Researcher: The target is small ribosomal subunit protein bS16 from Clostridioides difficile: MAVKIRLKRMGANKKPFYRIVVADSRAPRDGKFIEEIGYYNPISEPKQVRINDEKAIKWLATGAQPTEVVKKLLVKNGVIEKFEASKQAK

The starting antibody Fv, numbered sequentially along each chain, is: VH: QVQLVQSGAEVKKPGSSVKVSCKASGGNSNLGAISWVRQAPGQGLEWMGGILAFLDLPNYAQKFQGRVTITADESTSTAYMELSSLRSEDTAVYYCARALDPLQFFGLEVWGKGTTVTVSS VL: QSVLTQPPSVSAAPGQKVTISCSGSSSNIGDFGVSWYQQLPGTAPKLLIYDDDERASGIPDRFSGSKSGTSATLGITGLQTGDEADYYCGTEEGEDNPRAVFGGGTKLTVL

Folding the sequences together gives this model.
Amino acid sequence: MAVKIRLKRMGANKKPFYRIVVADSRAPRDGKFIEEIGYYNPISEPKQVRINDEKAIKWLATGAQPTEVVKKLLVKNGVIEKFEASKQAK
Amino acid sequence: QVQLVQSGAEVKKPGSSVKVSCKASGGNSNLGAISWVRQAPGQGLEWMGGILAFLDLPNYAQKFQGRVTITADESTSTAYMELSSLRSEDTAVYYCARALDPLQFFGLEVWGKGTTVTVSS
Amino acid sequence: QSVLTQPPSVSAAPGQKVTISCSGSSSNIGDFGVSWYQQLPGTAPKLLIYDDDERASGIPDRFSGSKSGTSATLGITGLQTGDEADYYCGTEEGEDNPRAVFGGGTKLTVL
């Protein structure tokens, strides 16, 4: 079983706004997910990225796999650096 | 009123490489998500690949994997597409286009005027 | 394998309505928004419709888009001779790392 961290586009108004979610990689196409850990608004100025660092780090520690896009967002927002630091403090 | 300004026409020999530039200028000159789309004479549109410039994350159509490299330089607002091992079948007009959504490669709102690449011996 | 299928040509008289279909699969049209492009002879493509049914800026409302399941449709009413062009549908396909795809194009002739 693979758990992924991926973007889920909010489609109701057709403006790009993304939730960052943890989901089973086998999840049905209805877009069900286990937990939301943040969001990304790519159109806003400044761009709005919100990530719950504690939730993200917890899921990364369990082996959840971010997609390439999410991984780039986590790096850019400093979450990967915090995750690596938390491993060193143990 | 942003524009995508592409580099000029190229004539190339089989086996060589071509690198086409695409500069965003005017208005909002952020690159966003840039796609490269080619069109051979009398043929349809063919997506070659693109780059999510904010994330420096390229993606390529499987047909071109291994032959195409797409890069972006945000400091100059310029994207590049390099196609190697050219063949006569690569003769086409090469367009760059910017998407409405900077995380997607479709909904291509702004188009360059195209760069004609001719591959002949 | 995931190819968007369009009719190669359609025709109608000035003032009439035409529709252009785009057939795909659950992994492209079913999961992602559809865009439509107009290409006049000798010019770059121009975005008409995005996200299935949203008109791009400056596009008159006689152009419309819709989607049902794995098929999308471009509608053009009040046809004008200036609408004679090639029309392409496009979308993304894939799940985690989507790639763009275009349909084969439809030549509209206004007779």

Modeller: The structures and binding effects here may be plausible, but all are computed and none measured.

Researcher: What comes of heavy Gly32Gln + heavy Gln104Arg + light Glu92Ala? Only Gln104 reaches the target, grazing its Arg9 and Tyr18.

Modeller: Predicted binding is improved, and this variant becomes the template. Heavy Arg104 lies against target Arg9 despite their like charges, while the other two positions stay out of contact. The backbones of light Gly94 and Glu95 gain hydrogen bonds to target Arg29, which may help, though no single mutation can be credited.

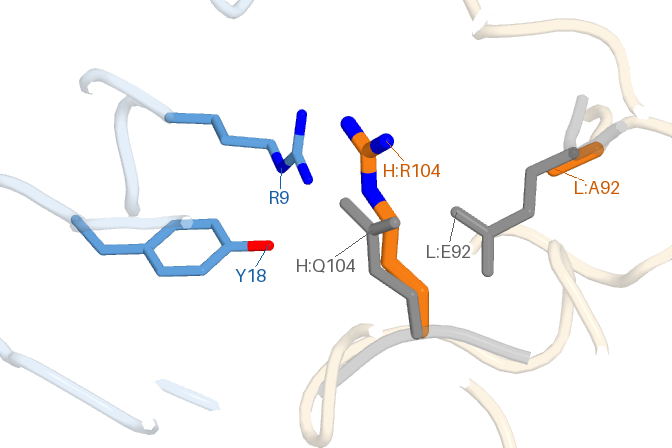
Heavy Gln104Arg + light Glu92Ala with target Arg9 and Tyr18, showing old side chains in gray, new in orange and target residues in blue. In every panel, a dashed line is a polar contact in that particular model; only those that persist from model to model count as bonds in the text.

Researcher: How about heavy Leu52Ile + heavy Pro102Ala + light Asp31Arg? Leu52 skims target Val69, Pro102 rests on target Pro42 and Ile43, and Asp31 salt-bridges target Arg29.

Modeller: That is a poorer predicted binder. Heavy Ile52 changes little, heavy Ala102 only brushes target Pro42, and light Arg31 finds no steady partner. Losing the ring's packing and the salt bridge probably costs something.

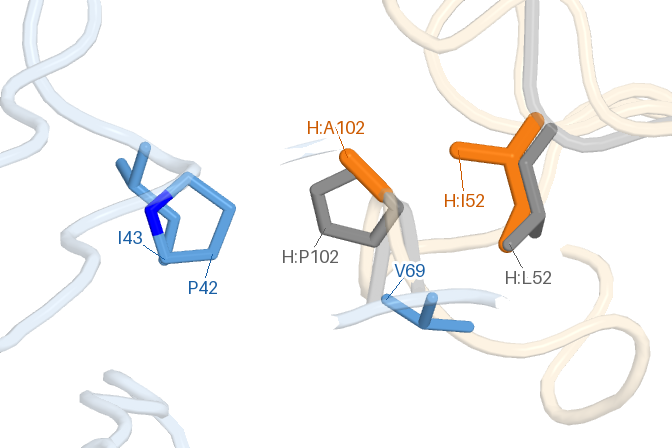
Heavy Pro102Ala + Leu52Ile with target Pro42, Ile43 and Val69.

Researcher: And light Asp31Arg + Phe32Asn + Gly33Asp, in CDR-L1? Asp31 pairs with target Arg29, Phe32 leans on it, and Gly33 makes no lasting contact.

Modeller: It outperforms the template in silico and replaces it. Light Asn32 and the backbone of light Arg31 hydrogen-bond to target Arg29. Light Asp33 gains a salt bridge to target Arg9, and light Glu95 one to target Arg6. A polar, partly acidic surface seems to suit these arginines, so the effect of Asp31Arg may depend on its company.

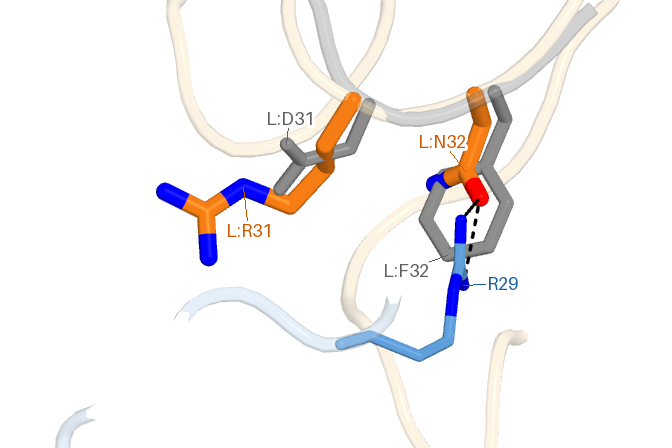
Light Asp31Arg + Phe32Asn with target Arg29.

Researcher: What about heavy Pro102Gly + light Glu95Asp + light Asn97Gly? On the target, Pro102 covers Pro42 and Ile43, Glu95 holds Arg6 and Arg29, and Asn97 grazes Glu68.

Modeller: Predicted binding is reduced. Heavy Gly102 hardly meets its partners, light Gly97 has none, and light Asp95 keeps only a faint touch on target Arg29. Shorter residues apparently leave gaps in both chains' contacts.

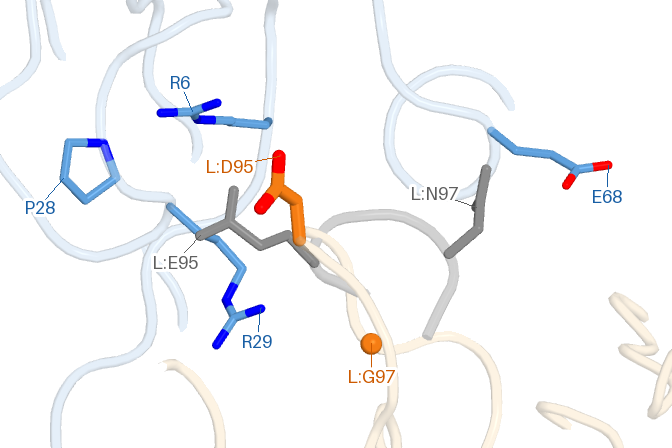
Light Glu95Asp + Asn97Gly with target Arg6, Pro28, Arg29 and Glu68.

Researcher: Take light Asn32Tyr + Gly-for-Asp at 33 (Asp33Gly) + Asp96Glu. Asn32 hydrogen-bonds to target Arg29, Asp33 pairs with target Arg9, and Asp96 bridges target Lys4 and Arg6 beside Thr67.

Modeller: The combination is predicted to be very harmful. All those bonds disappear, as does the bridge from light Glu95 to target Arg6. Light Glu96 keeps the charge yet makes only glancing contacts, suggesting that length matters too.

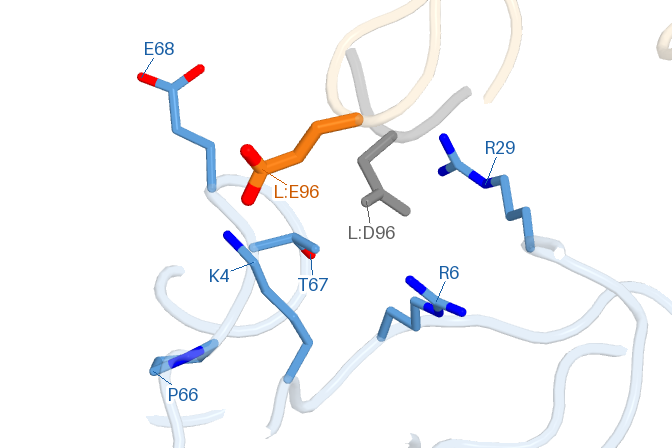
Light Asp96Glu with target Lys4, Arg6, Arg29 and Thr67.

Researcher: How does heavy Leu52Ile + light Asp96Tyr fare? Leu52 skims target Val69, and Asp96 has its bridges to target Lys4 and Arg6.

Modeller: It underperforms badly in silico. Light Tyr96 hydrogen-bonds to target Arg6 and lies against Thr67, but its salt bridges are gone, along with that of light Glu95. Heavy Ile52 sits much as leucine does, so the missing charge is the likelier cause.

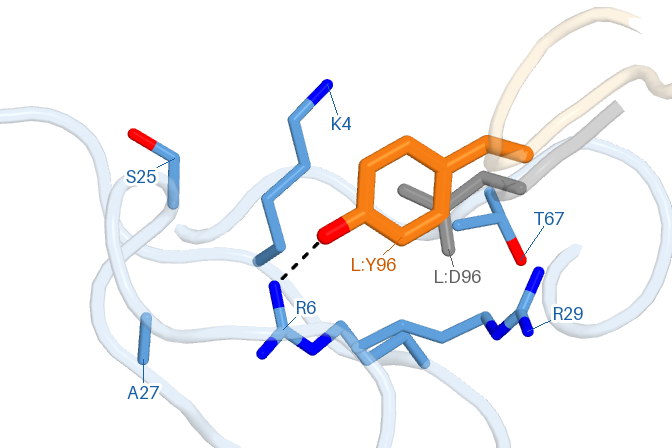
Light Asp96Tyr with target Lys4, Arg6 and Thr67.

Researcher: Consider heavy Arg104Tyr + light Arg31Glu + light Asp51Leu. Arg104 lies along target Arg9, the Arg31 backbone bonds to target Arg29, and Asp51 engages target Arg9 and Asn13.

Modeller: This is a much poorer predicted binder. Heavy Tyr104 loses contact, and light Leu51 trades a salt bridge and hydrogen bond for packing against target Lys14. Light Glu31 keeps the backbone bond, as any similar backbone could. Light Glu54 gains a bridge to target Lys14, but that seems not to offset the losses around Arg9.

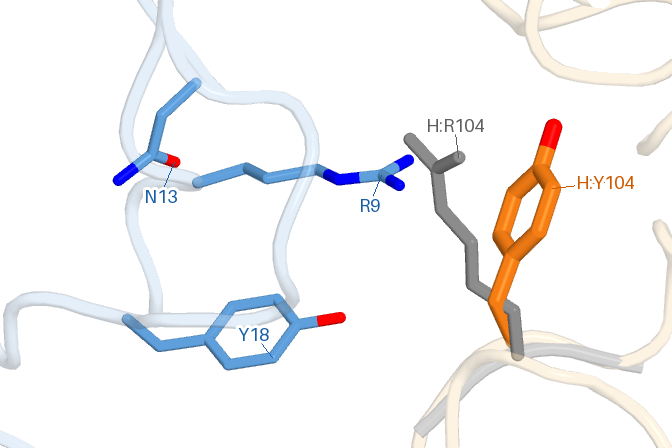
Heavy Arg104Tyr with target Arg9, Asn13 and Tyr18.

Researcher: What happens with heavy Asn30Pro + Asp101Glu + Leu103Val? On the target, Asn30 grazes Glu45, Asp101 engages Arg9, Pro16 and Tyr18, and Leu103 nestles among Tyr18, Tyr40 and Pro42.

Modeller: Predicted binding is sharply reduced. Heavy Pro30 touches nothing steadily. Heavy Glu101 keeps the bonds to target Arg9 and Tyr18 but leaves Pro16, while heavy Val103 shifts toward target Leu7, away from Tyr40 and Pro42. CDR-H3 seems sensitive to shape even when its chemistry is conserved.

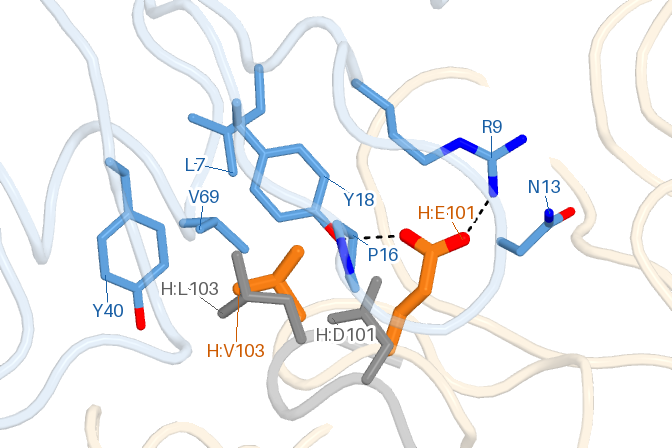
Heavy Asp101Glu + Leu103Val with target Leu7, Arg9, Pro16, Tyr18 and Tyr40.

Researcher: And heavy Leu55Asp + heavy Leu100Pro + light Glu95Met? Leu55 sits against target Lys72 and Leu73, Leu100 brushes target Asn13, and Glu95 holds target Arg6 and Arg29.

Modeller: It falls far below the template in silico. The complex is too uncertain to read contacts from. Charge in a greasy patch, proline's backbone constraint or the loss of an acid could each contribute.

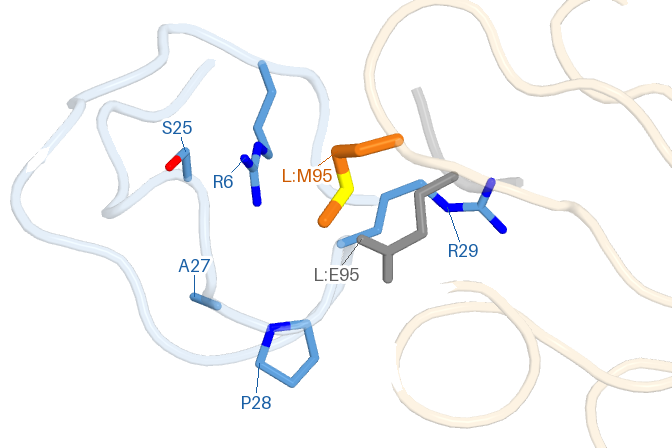
Light Glu95Met with target Arg6, Pro28 and Arg29.

Researcher: What of heavy Asn30Arg + light Asn32His + light Glu95Asp? Asn30 just reaches target Glu45, Asn32 bonds to target Arg29, and Glu95 spans target Arg6 and Arg29.

Modeller: These are predicted to be harmful together. Heavy Arg30 pairs with target Glu45 but approaches the positive Lys47, and light His32 preserves the hydrogen bond. Light Asp95 bridges target Arg6 yet again gives up its bonds to Arg29, so aspartate looks too short to serve both.

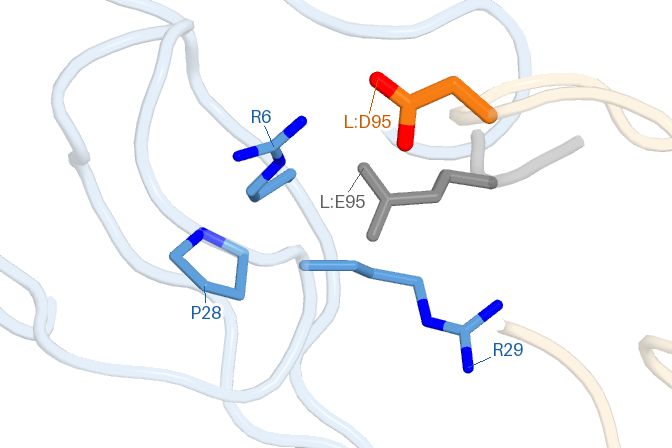
Light Glu95Asp with target Arg6, Pro28 and Arg29.

Researcher: How about heavy Leu103Tyr + light Asp51Gly? Leu103 contacts target Tyr18, Tyr40 and Pro42, and Asp51 bonds to target Arg9 and Asn13.

Modeller: Predicted binding is greatly reduced. Heavy Tyr103 keeps those neighbours and adds a hydrogen bond to target Tyr40, though heavy Asp101 loses its packing against target Tyr18. Light Gly51 forfeits both bonds. Both replacements of light Asp51 accompany large drops, which suggests it matters, although neither comes alone.

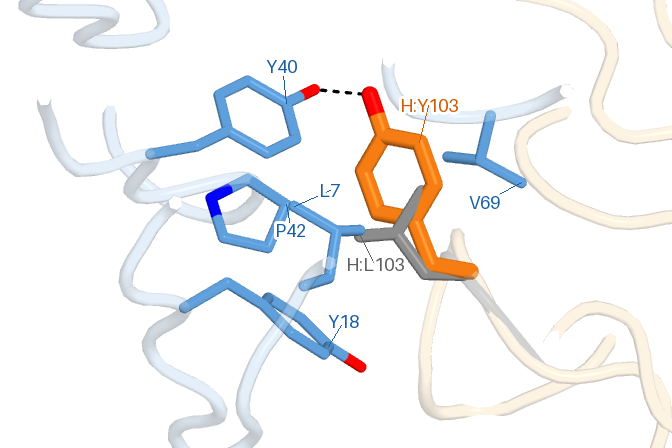
Heavy Leu103Tyr with target Tyr18, Tyr40 and Pro42.

Researcher: Take heavy Asp101Ser + Leu103Val. Asp101 bridges target Arg9 and meets Pro16 and Tyr18, while Leu103 lies on target Tyr18, Tyr40 and Pro42.

Modeller: The result is a far poorer predicted binder. Heavy Ser101 retains only the hydrogen bond to target Tyr18. Heavy Val103 again misses target Pro42, and heavy Pro102 slips off target Ile43. Heavy Arg104 finds target Asp30, but the lost charge pair and packing probably count for more.

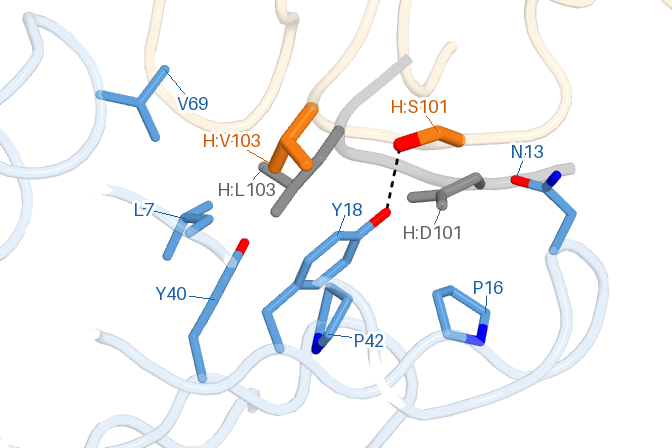
Heavy Leu103Val + Asp101Ser with target Pro16, Tyr18, Tyr40 and Pro42.

Researcher: What does heavy Leu52Met + Leu55Met do in CDR-H2? Leu52 skims target Val69, and Leu55 rests against target Lys72 and Leu73.

Modeller: The pair is predicted to be helpful and is carried into the template. Heavy Met52 settles onto target Val69, as does heavy Leu103. Heavy Met55 keeps its neighbours, takes over target Tyr40 from heavy Phe54, and adds a backbone hydrogen bond to target Lys72. Long, flexible, nonpolar side chains plausibly fit this helix face more closely.

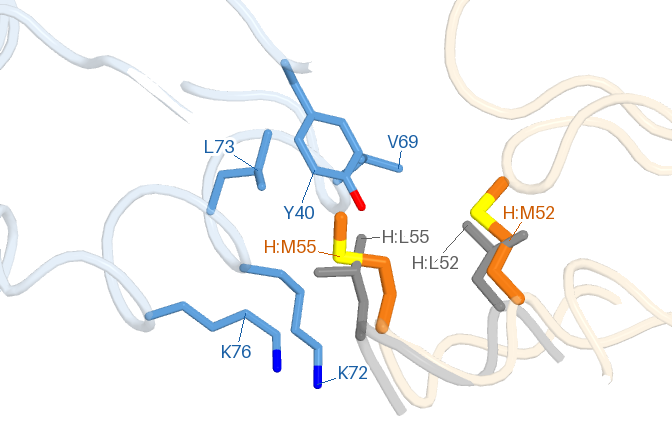
Heavy Leu55Met + Leu52Met with target Tyr40, Val69, Lys72 and Leu73.

Researcher: And heavy Asp101Asn + Arg104Tyr? Both old residues meet target Arg9, Asp101 through a salt bridge, and Asp101 also touches target Pro16 and Tyr18.

Modeller: This variant underperforms in silico. Heavy Asn101 hydrogen-bonds to target Asn13 and Tyr18 but cannot form the bridge, and heavy Tyr104 makes only fleeting contacts. Letting go of target Arg9 is the likely cost.

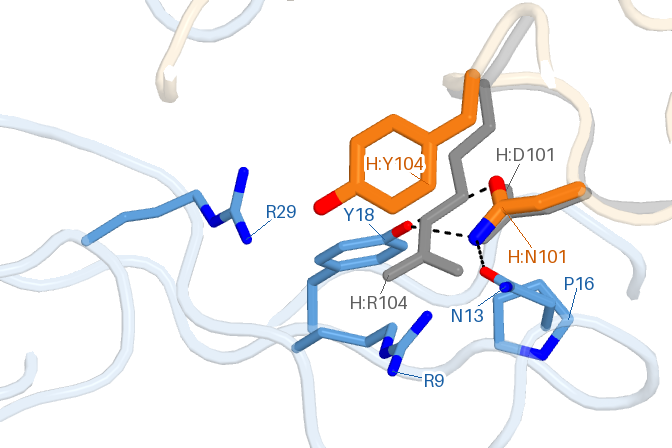
Heavy Asp101Asn + Arg104Tyr with target Arg9, Asn13, Pro16 and Tyr18.

Researcher: Consider heavy Leu100Trp + light Glu54Leu + light Asp96Ser. Leu100 grazes target Ile43, Glu54 hydrogen-bonds to target Asn13, and Asp96 bridges target Lys4 and Arg6.

Modeller: They are predicted to be strongly harmful. Heavy Trp100 spreads over target Arg9, Lys14 and Pro16, but light Leu54 loses contact and light Ser96 keeps just a hydrogen bond to target Lys4. Added bulk apparently cannot make up for the missing acids.

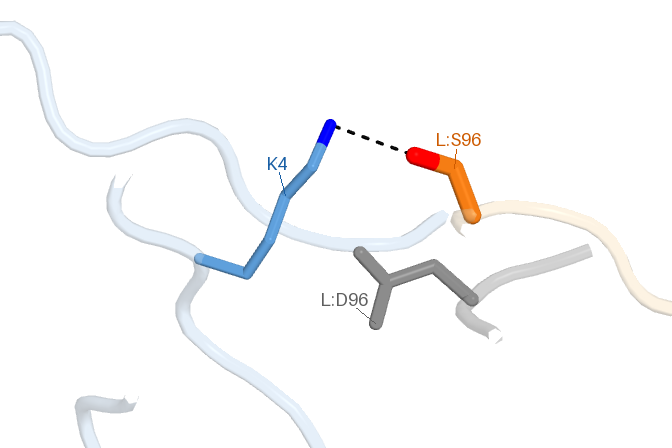
Light Asp96Ser with target Lys4, the old binder laid onto the new pose.

Researcher: What about heavy Phe54Asp + heavy Arg104Glu + light Asp33Gln? Phe54 lies against target Lys47 and Lys76, Arg104 flanks target Arg9, and Asp33 pairs with that arginine.

Modeller: Predicted binding is reduced, even though heavy Asp54 bridges target Lys47 and heavy Glu104 bridges target Arg9 and Arg29. The packing against target Lys76 goes, light Gln33 loses its bridge, and light Arg31 and Asn32 release target Arg29. New charge pairs seem not to repay the contacts given up.

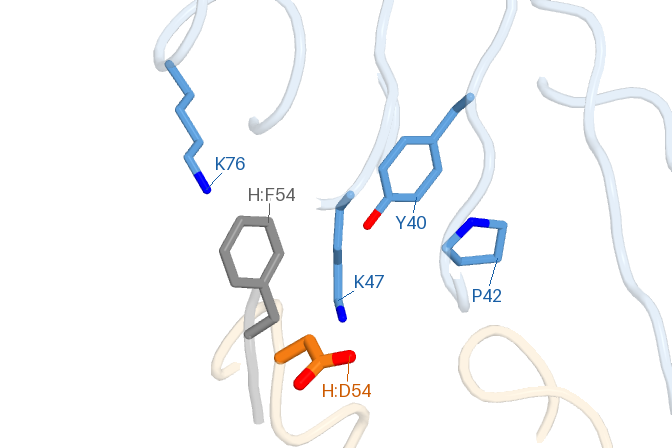
Heavy Phe54Asp with target Tyr40, Pro42, Lys47 and Lys76.

Researcher: Which design is best overall?

Modeller: It carries heavy Gly32Gln + Leu52Met + Leu55Met + Gln104Arg and light Asp31Arg + Phe32Asn + Gly33Asp + Glu92Ala. It is a far better predicted binder than the start, with a confidently modelled interface.

Its sequence is: VH: QVQLVQSGAEVKKPGSSVKVSCKASGGNSNLQAISWVRQAPGQGLEWMGGIMAFMDLPNYAQKFQGRVTITADESTSTAYMELSSLRSEDTAVYYCARALDPLRFFGLEVWGKGTTVTVSS VL: QSVLTQPPSVSAAPGQKVTISCSGSSSNIGRNDVSWYQQLPGTAPKLLIYDDDERASGIPDRFSGSKSGTSATLGITGLQTGDEADYYCGTAEGEDNPRAVFGGGTKLTVL

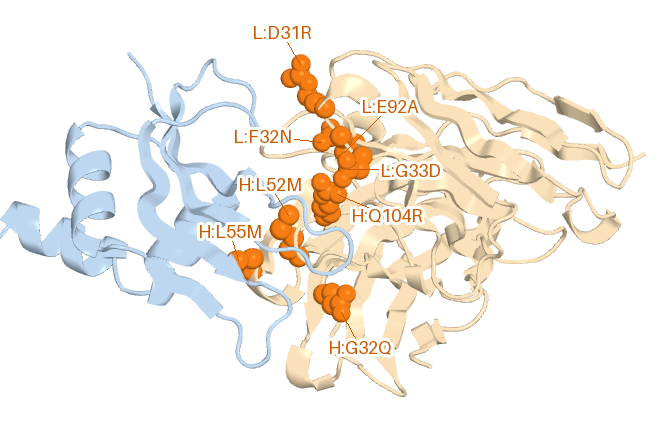
The whole final complex, with the target pale blue, the binder pale orange and side chains that differ from the start as orange spheres.

Researcher: So what does this target want from a binder?

Modeller: The predictions favor well-placed acids against its basic residues: light Asp96 for target Lys4 and Arg6, the longer light Glu95 for target Arg6 and Arg29, and light Asp33, light Asp51 and heavy Asp101 around target Arg9. Light Asn32 and Glu54 add hydrogen bonds to target Arg29 and Asn13.

They also favor close nonpolar packing from heavy Met52, Phe54, Met55, Leu57, Pro102 and Leu103, across target Tyr18, Tyr40, Pro42, Ile43 and the helix from Glu68 to Lys76. Heavy Arg104 is kept, though its charge does not explain why. The predictions argue against neutralizing or resizing those acids, shrinking heavy Pro102 or Leu103, and trading nonpolar contacts for charge. Since mutations always come in groups, each single-position preference remains an inference.